The surface this nanobody covers on the bacterial protein ApaG consists mostly of β-strands, bordered by loops and a little helix.

Target sequence: MHTTDSQPSARPDTPPDIEVIAVPTFLAQHSDVTQNRFVFAYSITLHNRGHEAARLLERHWIITHADGQTEVVRGPGVVGEQPLLEPGASYTYSSGAVIPTPVGTMHGDYLFVRANGERFTVPIPSFTLSIPRVLH

Starting nanobody: QVKLEESGGGLVQAGGSLRLSCAASGRASGIIHMGWFRQTPGKERELVAAIFLLLDTTHYADSVKGRFTISRDNAKSTVYLQMNSLKPEDTAVYYCAAQEDVLKPYYWGPGTQVTVSS

Predicted complex (target, then binder):
Amino acid sequence: MHTTDSQPSARPDTPPDIEVIAVPTFLAQHSDVTQNRFVFAYSITLHNRGHEAARLLERHWIITHADGQTEVVRGPGVVGEQPLLEPGASYTYSSGAVIPTPVGTMHGDYLFVRANGERFTVPIPSFTLSIPRVLH
Amino acid sequence: QVKLEESGGGLVQAGGSLRLSCAASGRASGIIHMGWFRQTPGKERELVAAIFLLLDTTHYADSVKGRFTISRDNAKSTVYLQMNSLKPEDTAVYYCAAQEDVLKPYYWGPGTQVTVSS
Repeated sequence: MHTTDSQPSARPDTPPDIEVIAVPTFLAQHSDVTQNRFVFAYSITLHNRGHEAARLLERHWIITHADGQTEVVRGPGVVGEQPLLEPGASYTYSSGAVIPTPVGTMHGDYLFVRANGERFTVPIPSFTLSIPRVLH
Repeated sequence: QVKLEESGGGLVQAGGSLRLSCAASGRASGIIHMGWFRQTPGKERELVAAIFLLLDTTHYADSVKGRFTISRDNAKSTVYLQMNSLKPEDTAVYYCAAQEDVLKPYYWGPGTQVTVSS
């Protein structure tokens, strides 16, 4: 008797398994406006709300400068790690971006894998990189 | 344009200590991340410890927490790895790594051997 697998849908309206929160900060002390060098830190928190562990494999960033130019980054892991997120676990890391304009945006996704080899992507909500209120 | 040089590796008895150093030269002032990875034959490199230089936040692999400490020299682009309570399983080639920003690949040092005898 194996009827336990007949659950219709686990949670059709549930939030994504992995929540992504990004918090950017302008680093004036590391920037040089005269050289069009604007340095931002960003803190990313990944929280596994799912019931299965998942390992972060790759990052994908799309960075748009205020002049409309875009840069795309793909690479393994984050800050040199491919963390395994157990159910309920959170992982926070910080990194930096240097852009040539005082304003820009970042968005993208992470590629994850479960123990069974299933791969899935988790979107990174768009966030703004902006200097404080200084008009030019 | 960034060159990394490790030092401080060697042979040590289990329970002992070593201190690794990594000096970055060239255009090193733009580096935002530095850290240490290690590799044993037949395995992929794994992170040991890393530091985000702009905020001084640190990260450690679970296998080394409480035993290893990453630090840096504020006056130079130099990071250190203090390794205490060493175990035979810490035996590996240790590589220094650095990154200029999220858009750039890592720079890697040539590596230094650490051997922990039982």

Residues are numbered sequentially along each chain, without an antibody numbering scheme. All structures and outcomes here come from computer prediction, not experiment. Substitutions are always in the binder, and each variant is compared with the reference, the best design so far.

Q: Binder Gly30 in CDR1 grazes target Arg37, and Asp101 in CDR3 grazes target Gly96 and Val98. What do p.Gly30Leu and p.Asp101Ser do together?

A: Predicted affinity is higher, and this variant becomes the reference. Leu30 lightly touches target His30 and Arg37, Ser101 adds a slight contact with target Ala97, and binder His33 loses its hydrogen bond to target Ser95. Removing a charge beside nonpolar residues may help, but neither substitution is isolated.

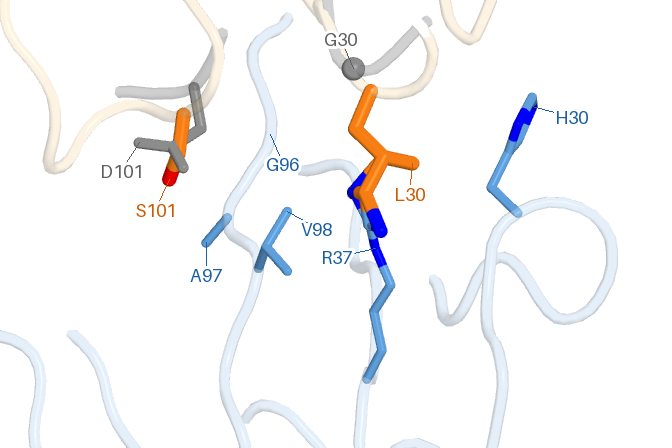
Binder p.Asp101Ser and p.Gly30Leu near target His30, Arg37 and Gly96 to Val98, with old side chains gray, new ones orange and target residues blue. Only one of the repeated predictions is pictured each time, with dashes for its possible hydrogen bonds; the text goes by what most predictions agree on, which may be fewer bonds.

Q: What about p.Leu30Asn with p.Leu54Val? Binder Leu30 skims target His30 and Arg37, while Leu54 in CDR2 rests against target Leu27 and His30.

A: Predicted binding is far weaker, with no reliable placement of the nanobody. Shorter valine may fail to reach target Leu27, though the asparagine could also be responsible.

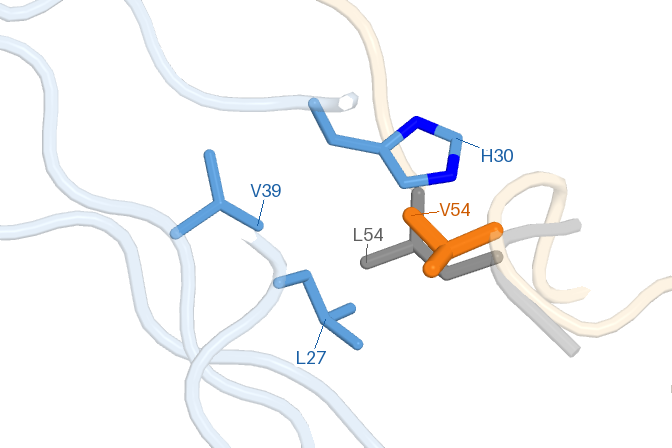
Binder p.Leu54Val beside target Leu27, His30 and Val39.

Q: Binder Leu54 meets target Leu27 and His30, Glu100 brushes target Val98, and Val102 lies against target Ala97, hydrogen-bonding backbone to backbone with Gly96. How do p.Leu54His, p.Glu100Pro and p.Val102Asn fare?

A: They bring a predicted loss. His54 adds target Val39 and a backbone hydrogen bond to His30, while Pro100 has no lasting contact. Asn102 trades the Gly96 bond for one to target Tyr42. That backbone pairing may be worth more than its replacement, although proline could also distort CDR3.

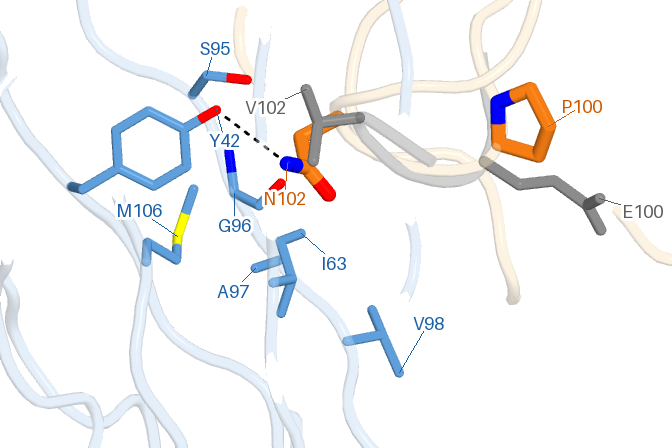
Binder p.Val102Asn and p.Glu100Pro with target Tyr42 and Ser95 to Val98.

Q: In CDR2, binder Phe52 covers target Ala41, Ser94, Ser95 and Gly96, and Thr57 just reaches target Ser94. What follows p.Phe52Ile with p.Thr57Asn?

A: Predicted affinity is much lower, and the complex cannot be modelled with confidence. Small target residues leave a flat patch that probably suits a ring better than branched isoleucine, but Asn57 may contribute.

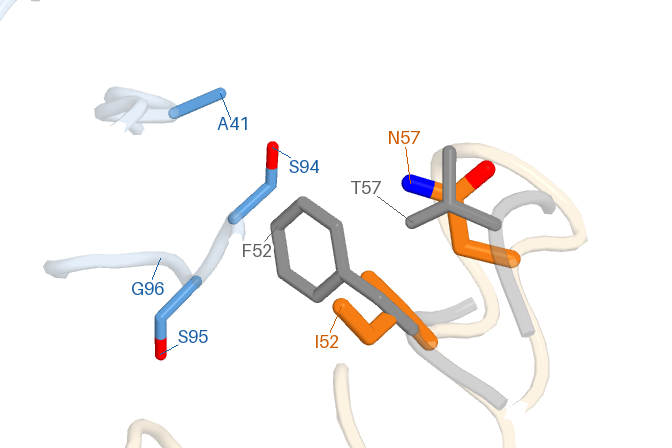
Binder p.Phe52Ile and p.Thr57Asn by target Ala41 and Ser94 to Gly96.

Q: And p.His33Thr with p.Phe52Asn? Binder His33 in CDR1 contacts target Val79 and Ser95 and hydrogen-bonds to the Ser94 backbone, next to the patch under binder Phe52.

A: The predicted loss is large, leaving no trustworthy arrangement to inspect. Both rings are gone, and small, polar asparagine seems poorly suited to covering that patch.

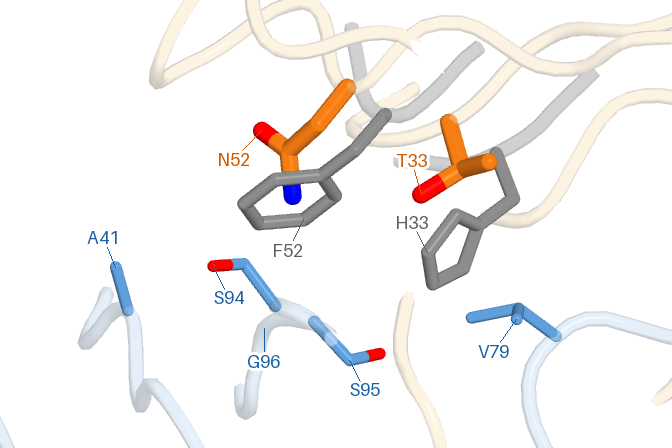
Binder p.Phe52Asn and p.His33Thr near target Ala41, Val79 and Ser94 to Gly96.

Q: What does p.His33Ser do alone, given the histidine's contacts with target Val79, Ser94 and Ser95?

A: Predicted affinity is about the same, so the reference stays. Ser33 makes no consistent contact, while binder Ser101 gains a hydrogen bond to the target Val98 backbone. The histidine appears dispensable, which points toward Phe52 in the previous loss.

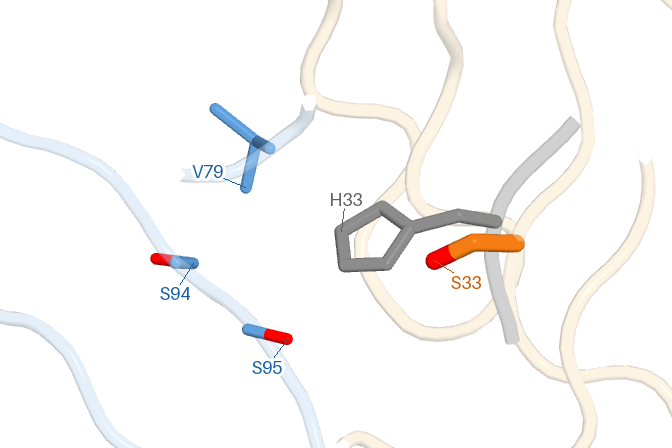
Binder p.His33Ser with target Val79, Ser94 and Ser95.

Q: Binder Glu100 grazes target Val98, and Ser101 skims target Gly96 to Val98. What comes of p.Glu100Gln with p.Ser101Arg?

A: Predicted binding is weaker. Gln100 loses touch with the target, and Arg101 brushes only Val98. Binder Leu55 settles against target Ala41, but binder Leu103 leaves target Ile63 and Glu71. Bulky arginine may be displacing CDR3.

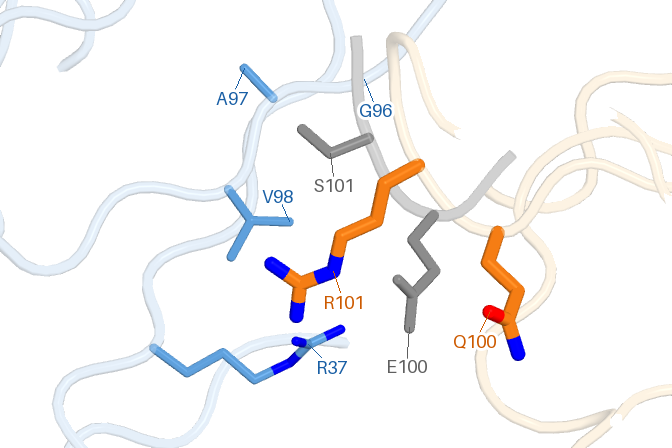
Binder p.Ser101Arg and p.Glu100Gln near target Arg37 and Gly96 to Val98.

Q: How does p.Glu100Ser fare by itself, where the glutamate only grazes target Val98?

A: It makes little predicted difference and is not kept. Ser100 retains the faint contact, and binder Ser101 gains a hydrogen bond to the target Val98 backbone. The charge at 100 seems unnecessary, making Arg101 the likelier cause of the preceding loss.

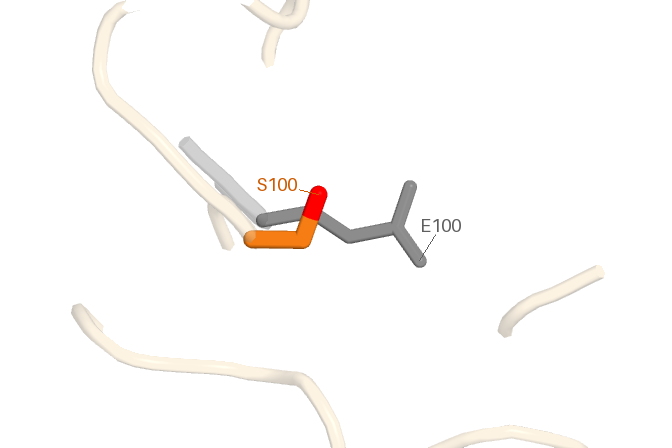
Binder p.Glu100Ser, with no target residue close enough to be drawn.

Q: Binder His59 in CDR2 leans on target Glu81. What does p.His59Arg do?

A: The predicted gain is large, and this becomes the reference. Binder Arg59 forms a salt bridge with target Glu81, lies against Val79 and hydrogen-bonds to its backbone. Binder His33 regains its bond to target Ser95, and Leu54 gains a backbone bond to target His30. Arginine's reach, positive charge and hydrogen-bond donors probably suit this acidic loop with its accessible backbone.

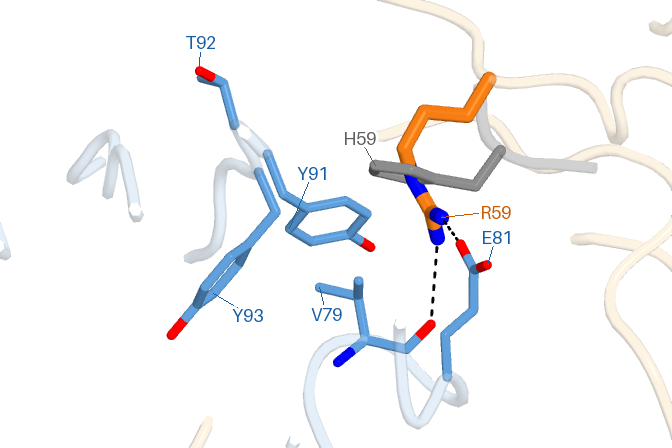
Binder p.His59Arg with target Val79, Glu81 and Tyr91 to Tyr93.

Q: Binder Leu55 in CDR2 lightly touches target Leu27 and Ala41, and Ser101 grazes target Gly96. What about p.Leu55Arg with p.Ser101Gly?

A: Predicted affinity is lower. Arg55 adds a faint contact with target Thr25, and Gly101 still grazes target Gly96. These contacts do not explain the loss, though glycine might make CDR3 too flexible.

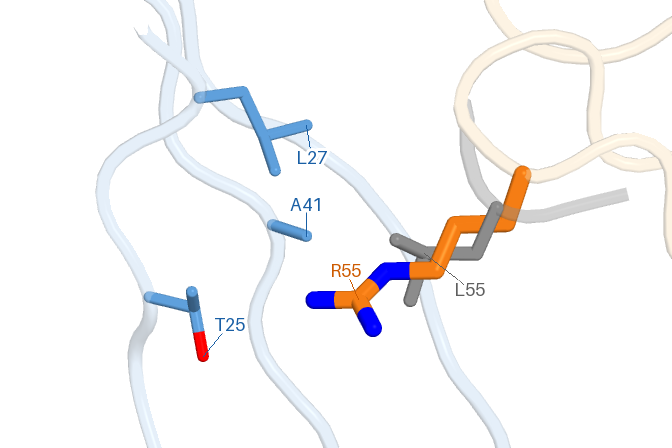
Binder p.Leu55Arg near target Thr25, Leu27 and Ala41.

Q: In CDR3, binder Tyr106 sits against target Val79. What happens with p.Tyr106Phe?

A: Predicted binding is essentially unchanged, and the reference stays. Phe106 contacts target Val79 and Gly80, and binder Val102 gains a backbone hydrogen bond to target Arg59. The hydroxyl apparently adds little.

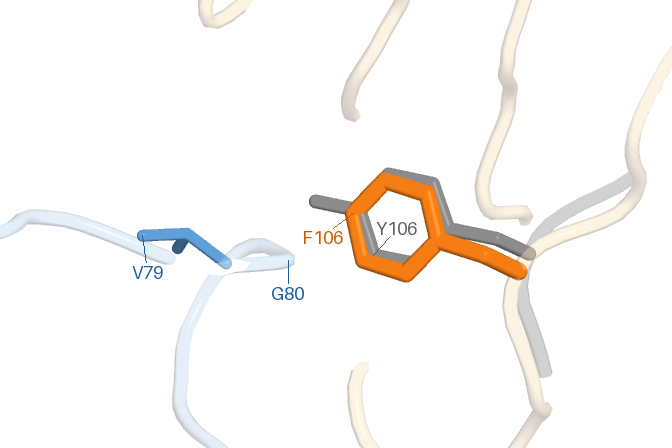
Binder p.Tyr106Phe beside target Val79 and Gly80.

Q: What does p.Leu55Arg do alone, replacing a leucine that skims target Leu27 and Ala41?

A: Predicted affinity holds level, so it is not adopted here. Arg55 again brushes target Thr25, Leu27 and Ala41, while binder Leu54 loses its backbone bond to target His30. Position 55 looks tolerant, implicating Gly101 in the earlier paired loss.

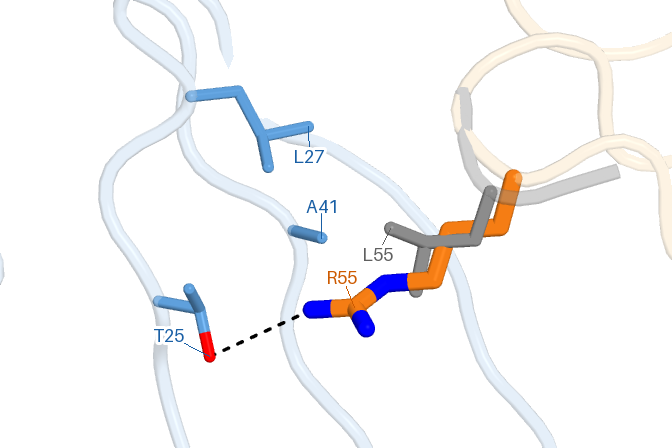
Binder p.Leu55Arg with target Thr25, Leu27 and Ala41.

Q: Binder Leu30 now rests on target Val39, and Tyr106 on target Val79. How do p.Leu30Pro and p.Tyr106Phe fare together?

A: There is no clear predicted gain or loss, and neither is kept. Pro30 lies against target Arg37 instead. Phe106 again adds target Gly80, and the bond from binder Val102 to target Arg59 reappears. Since p.Tyr106Phe alone is neutral, position 30 seems not to need leucine specifically.

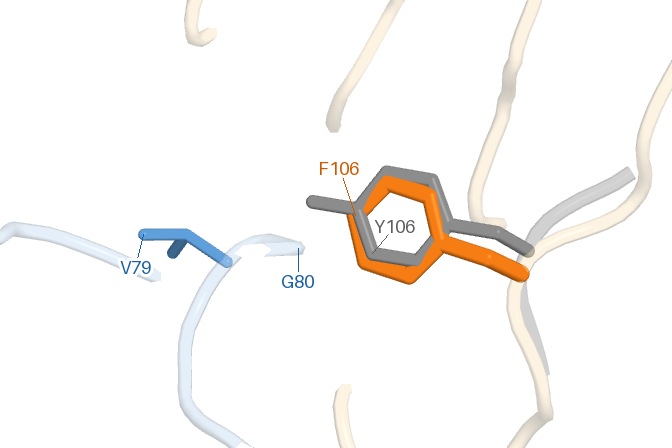
Binder p.Tyr106Phe next to target Val79 and Gly80.

Q: Binder His33 touches and hydrogen-bonds to target Ser95, Leu55 grazes target Leu27 and Ala41, and Thr57 has no stable partner. What follows p.His33Asp, p.Leu55Arg and p.Thr57Ile?

A: Predicted binding is stronger, and all three enter the reference. Asp33 makes no lasting contact, Arg55 brushes target Thr25 and Leu27, and Ile57 just reaches target Ser94. Binder Leu30 shifts from target Val39 to Arg37, adding a backbone hydrogen bond, and Ser101 bonds to the target Val98 backbone. However, binder Arg59 loses its salt bridge, and Leu54 its bond to target His30. A small overall repositioning may underlie the gain, which no single substitution can claim.

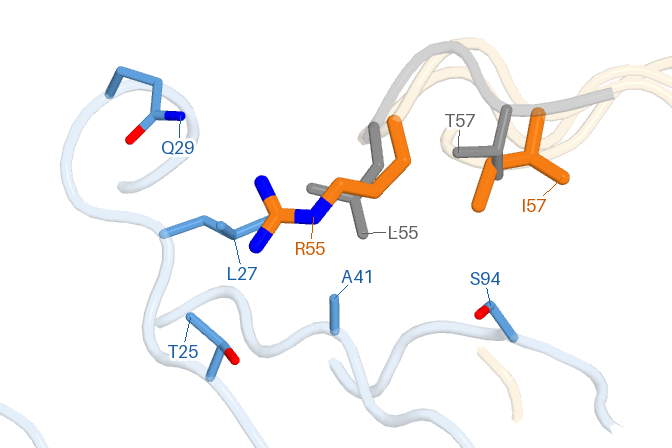
Binder p.Leu55Arg and p.Thr57Ile near target Thr25, Leu27, Ala41 and Ser94.

Q: Binder Ile32 in CDR1 meets target Gly96, Phe52 covers target Ala41 and Ser94 to Gly96, and Tyr106 skims target Val79 and Gly80. What about p.Ile32Thr, p.Phe52Tyr and p.Tyr106Asn?

A: Predicted affinity falls sharply, and no dependable binding geometry emerges. Tyrosine keeps the ring, but its hydroxyl may not fit. Losing nonpolar bulk at 32 or 106 could equally be responsible.

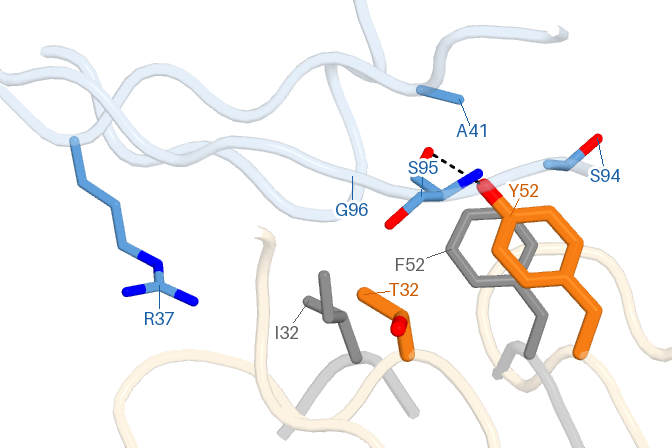
Binder p.Phe52Tyr and p.Ile32Thr by target Arg37, Ala41 and Ser94 to Gly96.

Q: Binder Arg55 brushes target Thr25 and Leu27, and Leu103 in CDR3 nestles against target Ile63, Glu71 and Val73. What do p.Arg55Leu and p.Leu103Phe do?

A: Predicted binding is about as strong, and the reference stands. Leu55 rests on target Ala41. Phe103 keeps the leucine's partners and adds target Trp61, Ile62, Val72, Ala97 and Met106, while binder Val102 loses target Ala97. This largely hydrophobic site seems to accept a ring, but the wider contact brings no evident benefit in this pairing.

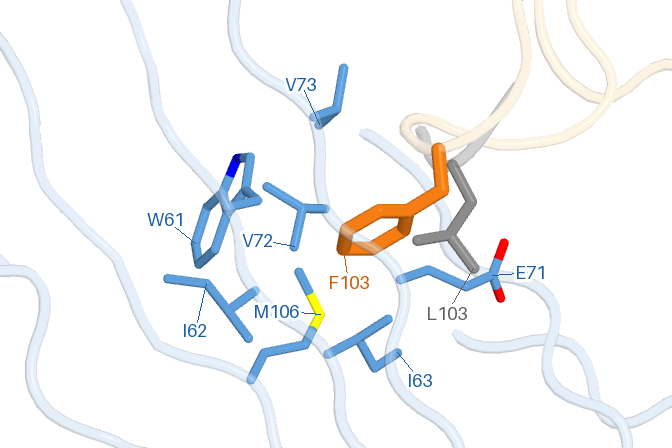
Binder p.Leu103Phe among target Trp61, Ile63, Glu71, Val73 and Met106.

The best design carries p.Gly30Leu, p.His33Asp, p.Leu55Arg, p.Thr57Ile, p.His59Arg and p.Asp101Ser. Its interface is confidently modelled, and its predicted affinity is far higher than at the start.

Final sequence: QVKLEESGGGLVQAGGSLRLSCAASGRASLIIDMGWFRQTPGKERELVAAIFLLRDITRYADSVKGRFTISRDNAKSTVYLQMNSLKPEDTAVYYCAAQESVLKPYYWGPGTQVTVSS

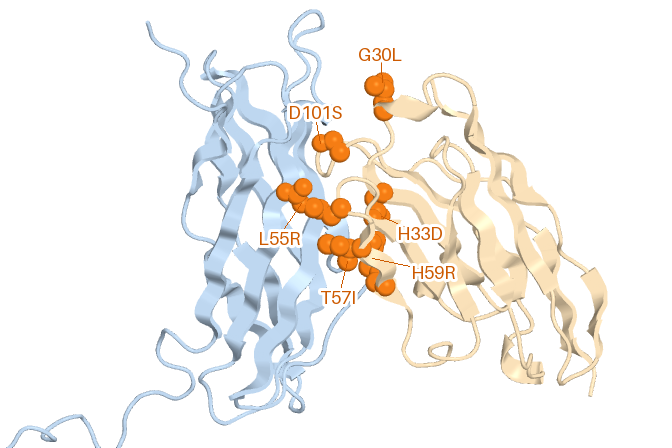
The whole final complex, with the target pale blue, the binder pale orange and side chains that differ from the start as orange spheres.

Against ApaG, the predictions favor nonpolar cover for the strands, supported by hydrogen bonds to the target backbone. Binder Phe52 and Ile32 cover the patch around target Gly96, Leu54 meets target Leu27, His30 and Val39, and Val102 pairs with the target Gly96 backbone. Binder position 103 suits leucine and appears to tolerate phenylalanine beside target Ile63 and Val73.

At the loop from target Val79 to Glu81, which framework Phe37 and Leu47 also touch, arginine at binder position 59 gives the clearest predicted gain. Its bond to the target Val79 backbone persists even when the salt bridge does not. Serine is favored at binder position 101, while 33, 55 and 100 allow some variety.

The predictions disfavor arginine or glycine at 101 and the tested replacements of Phe52, Leu54 and Val102, although each comes with other substitutions. Extra contacts alone are a poor guide to predicted affinity.